The starting design is an 83-residue minibinder that lays its first and third helices against a largely helical face of an ANR family transcriptional regulator from Sodalis.

Target sequence: MNRSLYAHIADSAAQCERHGHFDEAESLWRQASEQAVQQENRDWTALRARVCEARRRFLAACPARVKNGGVA

Starting binder sequence: SDSDAERRKLKEEEVEEQRELFLALVKRIRKLVKAKPAPEGLKKKAFEKLDEIEKAVKKVTADTYEAFWDLDEKLEEIFNQFS

All structures and binding effects described here are computed, not measured.

Binder helix 1 provides a nonpolar strip: L21, F22, A24, L25 and I29 cover a patch formed by target W44, L47, R50 and V51, while binder L10 and K11 lie against target F58, A61 and C62. Binder E14 and E17 form salt bridges with target R57, and binder R28 pairs with target D43. From helix 3, binder Y65, W69, D72 and F79 meet target F58, R55, R48 and W44, respectively. Each mutant is made from the best design so far and compared with it.

## F79L

What happens when leucine takes the place of binder F79? F79L is predicted to be harmful. The phenylalanine on helix 3 rests against target W44, whereas the mutant has no reliable bound pose. A flat aromatic ring probably covers the tryptophan better than a smaller, branched side chain can.

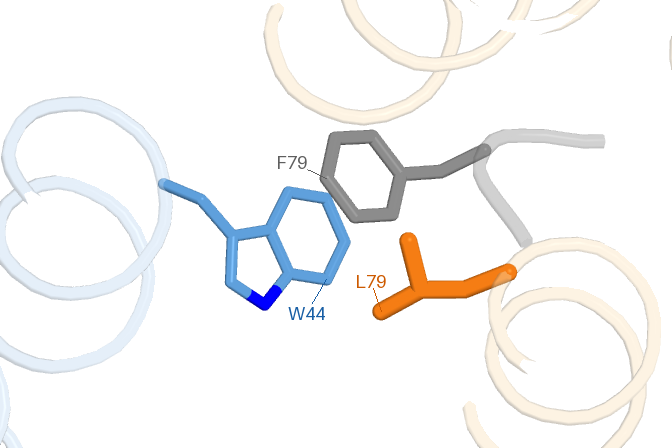
F79L beside target W44, with the old side chain in gray, the new one in orange and the target in blue. These views use one predicted model apiece and draw its polar contacts as dashes; the text counts only contacts that most of the models share.

## L21Y

How does tyrosine fare at binder position 21? L21Y is computed to be strongly unfavorable. Leucine sits against target R50 and V51, and with tyrosine the binder cannot be placed with confidence. The rigid ring and its hydroxyl may fit poorly here, though there are no dependable contacts to show it.

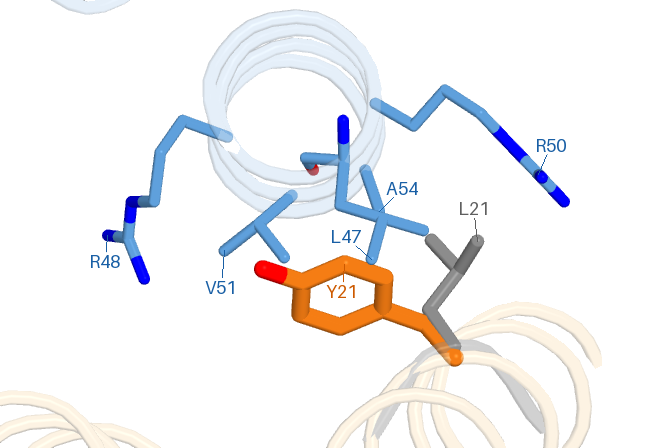
L21Y laid onto the earlier design's pose, with target L47, R48, R50, V51 and A54.

## W69D

What follows from exchanging binder W69 for a small acid? W69D is predicted to be harmless, but brings no gain and is not kept. Tryptophan's packing against target R55 gives way to a salt bridge. Binder Q18 and Y65 also come to touch that arginine, and binder L25 reaches target R48, which may help make up for the missing ring.

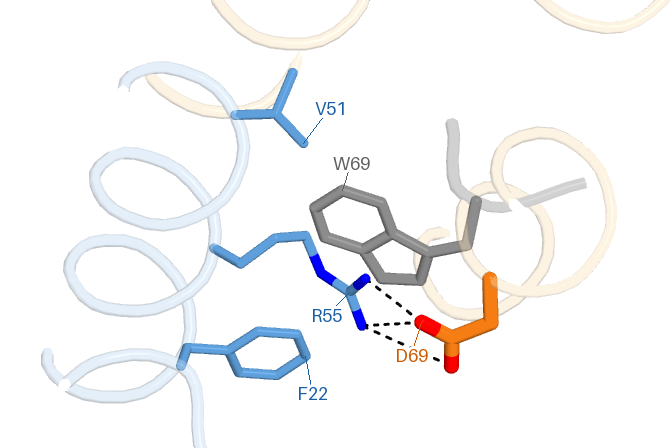
W69D with target F22, V51 and R55.

## R28K

Does it matter which positive side chain occupies binder position 28? R28K is computed to be unfavorable. Arginine lies against target D43 and L47 and forms a salt bridge with the aspartate, while the lysine mutant's pose is uncertain. Since the charge is unchanged, arginine's broad, hydrogen-bonding tip is probably what counts.

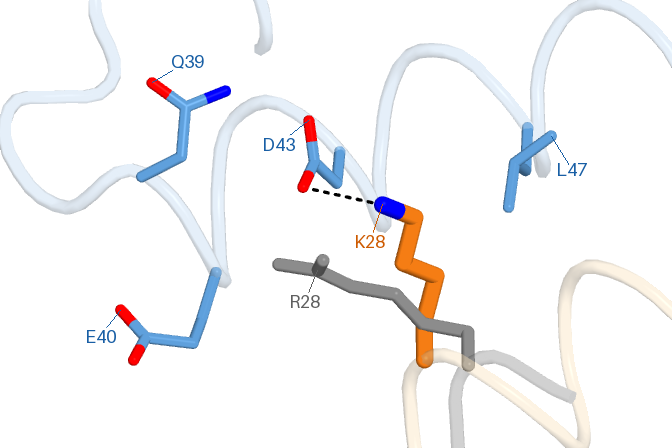
R28K with target Q39, E40, D43 and L47.

## L25V

What does shortening binder L25 to valine do? L25V is computed to be neutral, and leucine stays. Valine touches target W44 and L47 just as leucine does, suggesting some latitude in the size of a nonpolar side chain here.

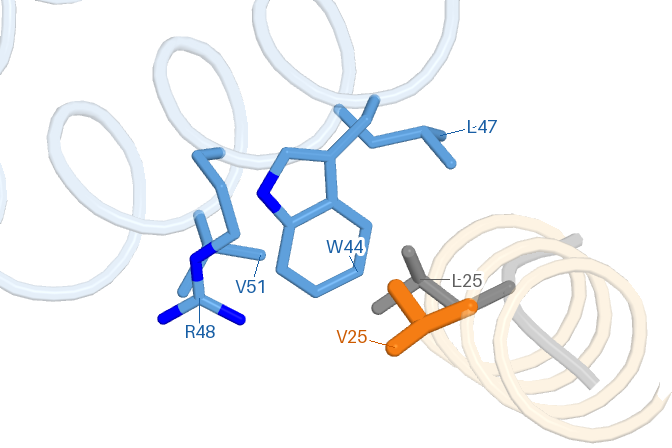
L25V among target W44, L47, R48 and V51.

## L21Q

How does glutamine compare with leucine at binder position 21? L21Q is predicted to be very harmful. No trustworthy pose replaces the one in which leucine meets target R50 and V51. An amide is costly to shield from water without hydrogen-bond partners, so a polar tip may be the liability it shares with tyrosine.

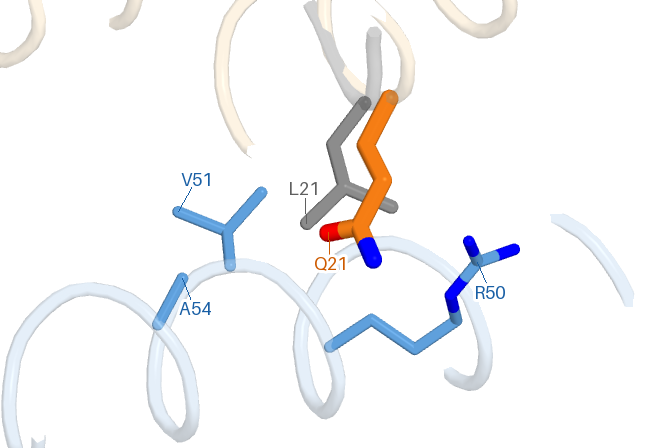
L21Q superimposed on the earlier design's pose, with target R50, V51 and A54.

## L25Q

What is the effect of glutamine at binder position 25? L25Q is computed to be unfavorable. Leucine nestles against target W44 and L47, but where the mutant sits is unclear. Given that valine is tolerated, nonpolar character seems to matter more than exact shape.

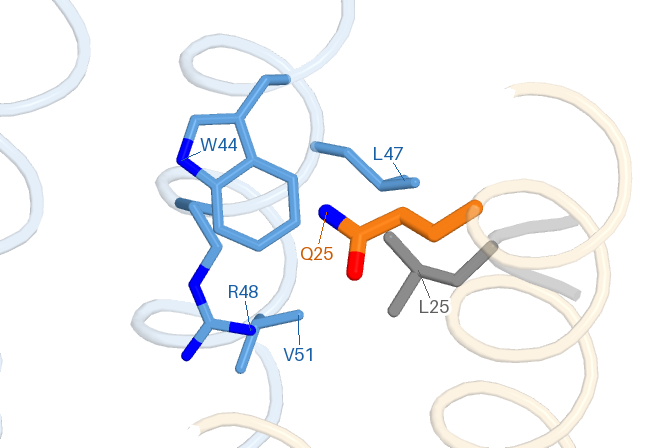
L25Q among target W44, L47, R48 and V51.

## D72N

What happens when binder D72 becomes an uncharged amide? D72N is predicted to be severely harmful. Aspartate forms a salt bridge with target R48 while lying near the like charge of target E17. Asparagine would remove both attraction and repulsion, and with no convincing pose for the mutant, the cause of the loss is unresolved.

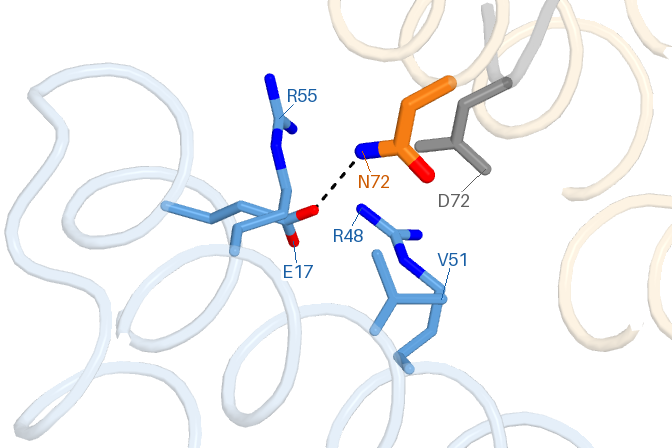
D72N with target E17, R48, V51 and R55.

## E14Y

How does tyrosine fare in place of binder E14? E14Y is computed to be strongly favorable, and the mutant becomes the best design so far. Glutamate pairs with target R57 and touches F58, whereas tyrosine lies against target A54, R55 and F58. Covering this surface with a ring plausibly outweighs the salt bridge, especially as binder E17 still pairs with target R57.

The pose also shifts. Binder K11 leaves target C62, and the start of helix 1 engages a target loop: binder S3 hydrogen-bonds to target R65, binder D4 forms a salt bridge with it, and binder R7 hydrogen-bonds to the backbone of target P63. These contacts may share in the gain.

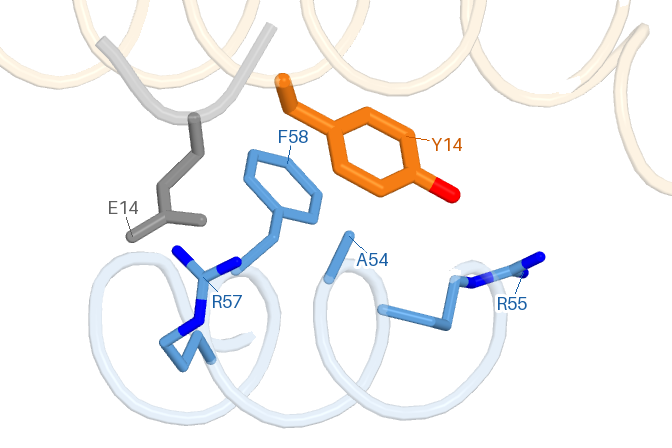
E14Y with target A54, R55, R57 and F58.

## L10M

With Y14 in place, what does methionine do at binder position 10? L10M is predicted to be harmless, without earning a place in the design. Leucine rests on target A61 and C62, while methionine only grazes these and target F58. Close packing here appears to contribute little.

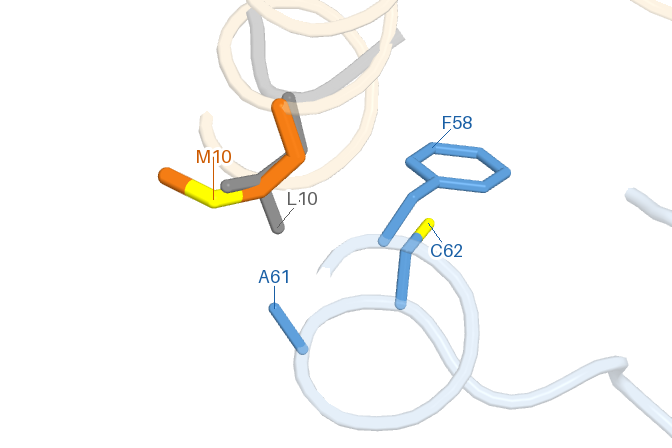
L10M near target F58, A61 and C62.

## F79Y

What comes of adding a hydroxyl to binder F79? F79Y is computed to be neutral and is not carried forward. The ring stays on target W44, consistent with a preference for an aromatic partner, and tyrosine adds a hydrogen bond to target N41. Binder R28 also gains a salt bridge with target E40, and binder W69 touches target E17, so extra contacts need not improve predicted binding.

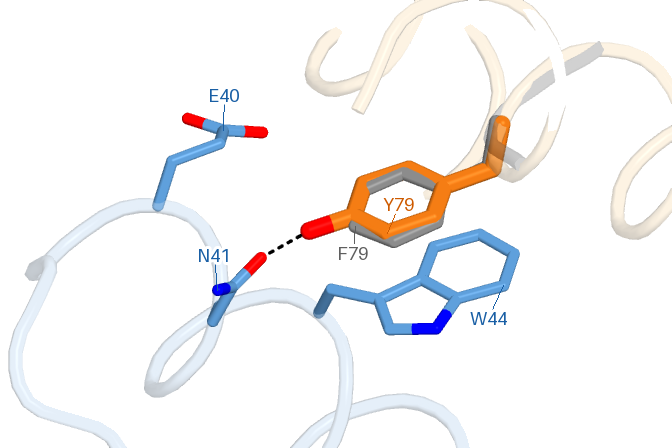
F79Y with target E40, N41 and W44.

## F22M

How does a flexible chain compare with the ring of binder F22? F22M is predicted to make no appreciable difference, so phenylalanine remains. Either side chain touches target V51, suggesting that a ring is optional. Elsewhere, binder D72 gains a salt bridge with target R55, and binder Q18 loses its packing against target V51.

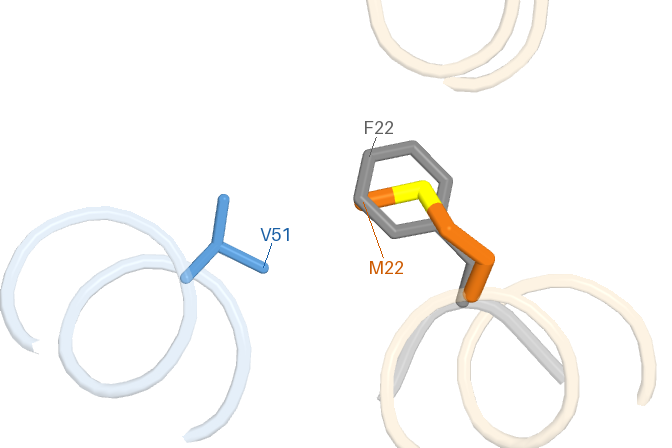
The binder's F22M replacement beside target V51.

## E17I

What happens when binder E17 becomes isoleucine? E17I is computed to be highly unfavorable. Glutamate touches target A54 and pairs with R57, while isoleucine meets target L47, R50 and V51 in a different pose. With binder E14 already replaced, this salt bridge may be important for holding helix 1 in register.

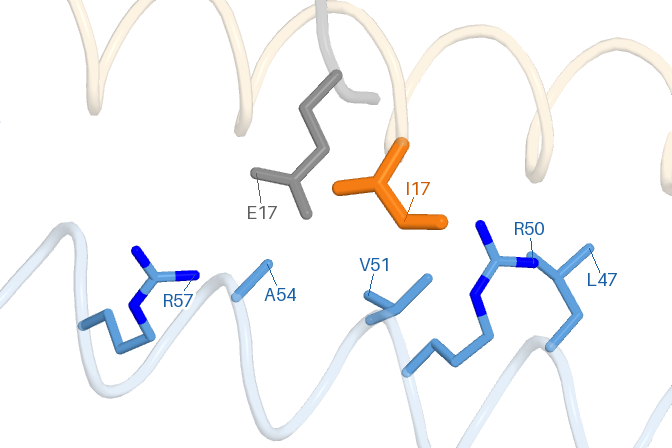
The binder's E17I replacement with target L47, R50, V51, A54 and R57.

## L21R

What does a positive charge do at binder position 21? L21R is predicted to be harmful. Arginine preserves leucine's packing against target R50 and V51 but brings its charge close to target R50 and R57. Repulsion is the likely cost.

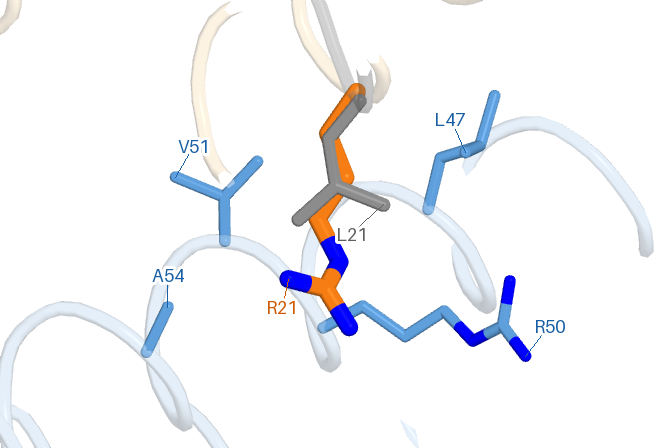
L21R with target L47, R50, V51 and A54.

## D72I

How does a nonpolar side chain fare at binder position 72? D72I is predicted to be helpful, and it joins E14Y in the best design so far. Isoleucine trades the salt bridge with target R48 for packing against that residue and removes the like charge near target E17. Binder E73 gains a salt bridge with target R18, and binder F79 reaches target N41.

Losing the charge is unlikely to be the whole explanation, because asparagine loses it too. Isoleucine may better suit the hydrocarbon part of the arginine, although the two replacements are made in different backgrounds.

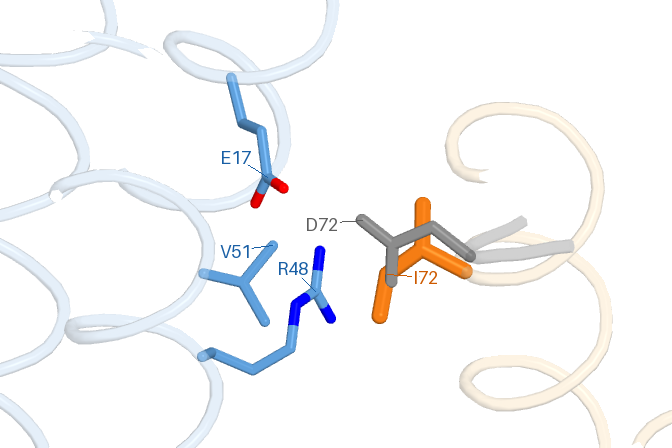
D72I with target E17, R48 and V51.

## A24L

What does enlarging binder A24 do? A24L is computed to be neutral, and alanine is retained. Both side chains touch target L47, and the added bulk finds no new partner.

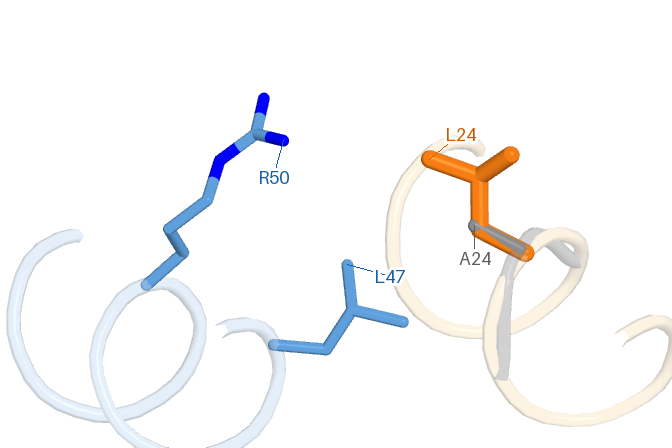
A24L beside target L47 and R50.

## Y65M

What follows when methionine replaces binder Y65? Y65M is predicted to be harmless but no better, so tyrosine stays. Methionine maintains the contact with target F58, while binder W69 loses touch with target F22. Neither that contact nor a ring at position 65 seems essential.

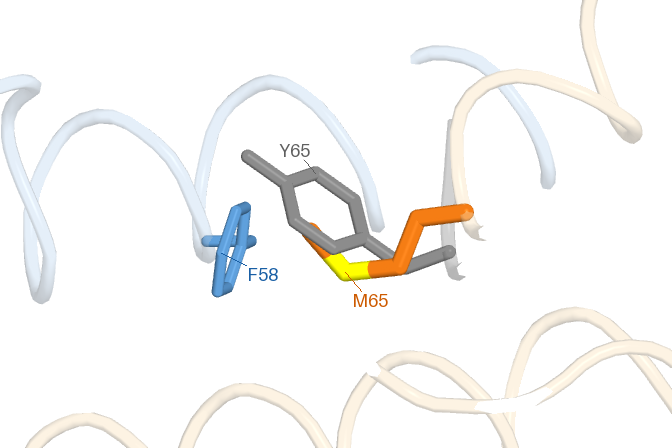
Y65M beside target F58.

## L21W

How does tryptophan compare with binder L21? L21W is computed to be neutral and is not adopted. Packing moves from target R50 and V51 to L47 and R50, and binder Q18 gains contact with target A54. Size alone therefore cannot readily explain the tyrosine result. Tryptophan's largely nonpolar surface may suit the site, or Y14 and I72 may make this design more forgiving.

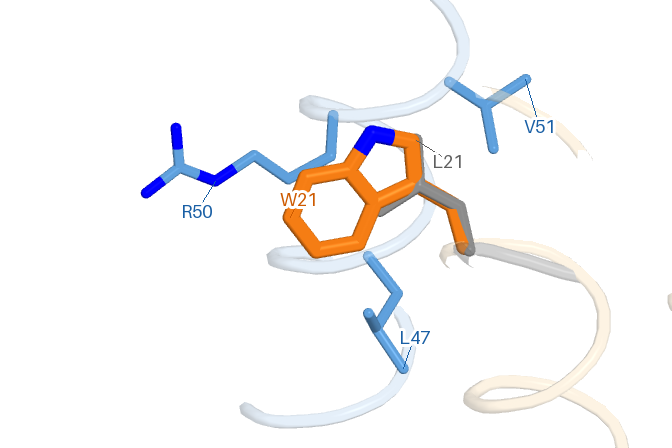
L21W with target L47, R50 and V51.

## F22Y

What does a hydroxyl on binder F22 change? F22Y is predicted to be harmless, with no advantage that would carry it forward. Tyrosine meets target V51 as phenylalanine does, and binder E73 adds packing against target R18. As with methionine, preserving the valine contact appears sufficient.

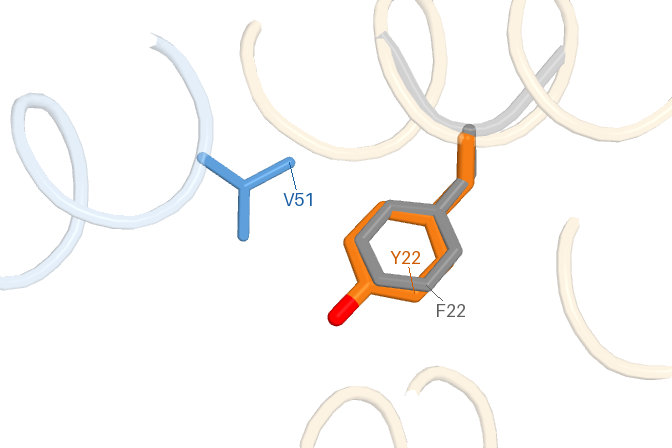
The binder's F22Y replacement beside target V51.

## The best design overall

The best design carries E14Y and D72I. It is computed to be far more favorable than the start, with a confidently predicted interface.

Final binder sequence: SDSDAERRKLKEEYVEEQRELFLALVKRIRKLVKAKPAPEGLKKKAFEKLDEIEKAVKKVTADTYEAFWDLIEKLEEIFNQFS

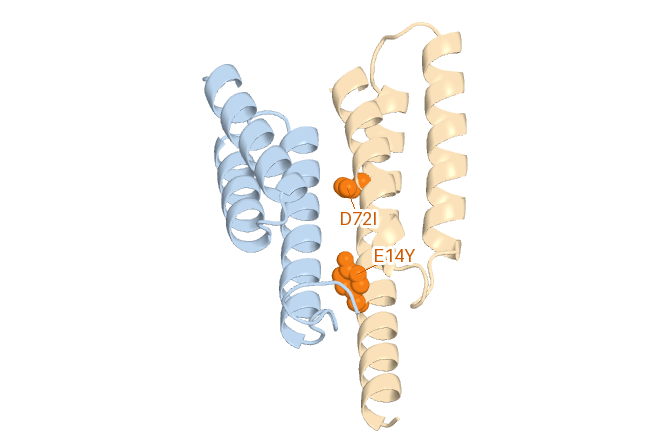
The whole final complex, with the target in pale blue, the binder in pale orange and the side chains from E14Y and D72I as orange spheres.

## What this target wants from a binder

The predictions favor nonpolar coverage of the target helix running from W44 to F58. On the binder, that means tyrosine at position 14 against target A54, R55 and F58, isoleucine at 72 against target R48, and an aromatic ring at 79 against target W44. Binder positions 21 and 25 favor nonpolar side chains, with leucine serving at both. Flanking this packing, the predictions favor keeping binder E17 paired with target R57 and binder R28 with target D43.

Binder positions 10, 22, 24, 65 and 69 tolerate the replacements tried without a computed benefit. The choices predicted to weaken binding are glutamine at 21 or 25, tyrosine or arginine at 21, isoleucine at 17, lysine at 28, asparagine at 72 and leucine at 79.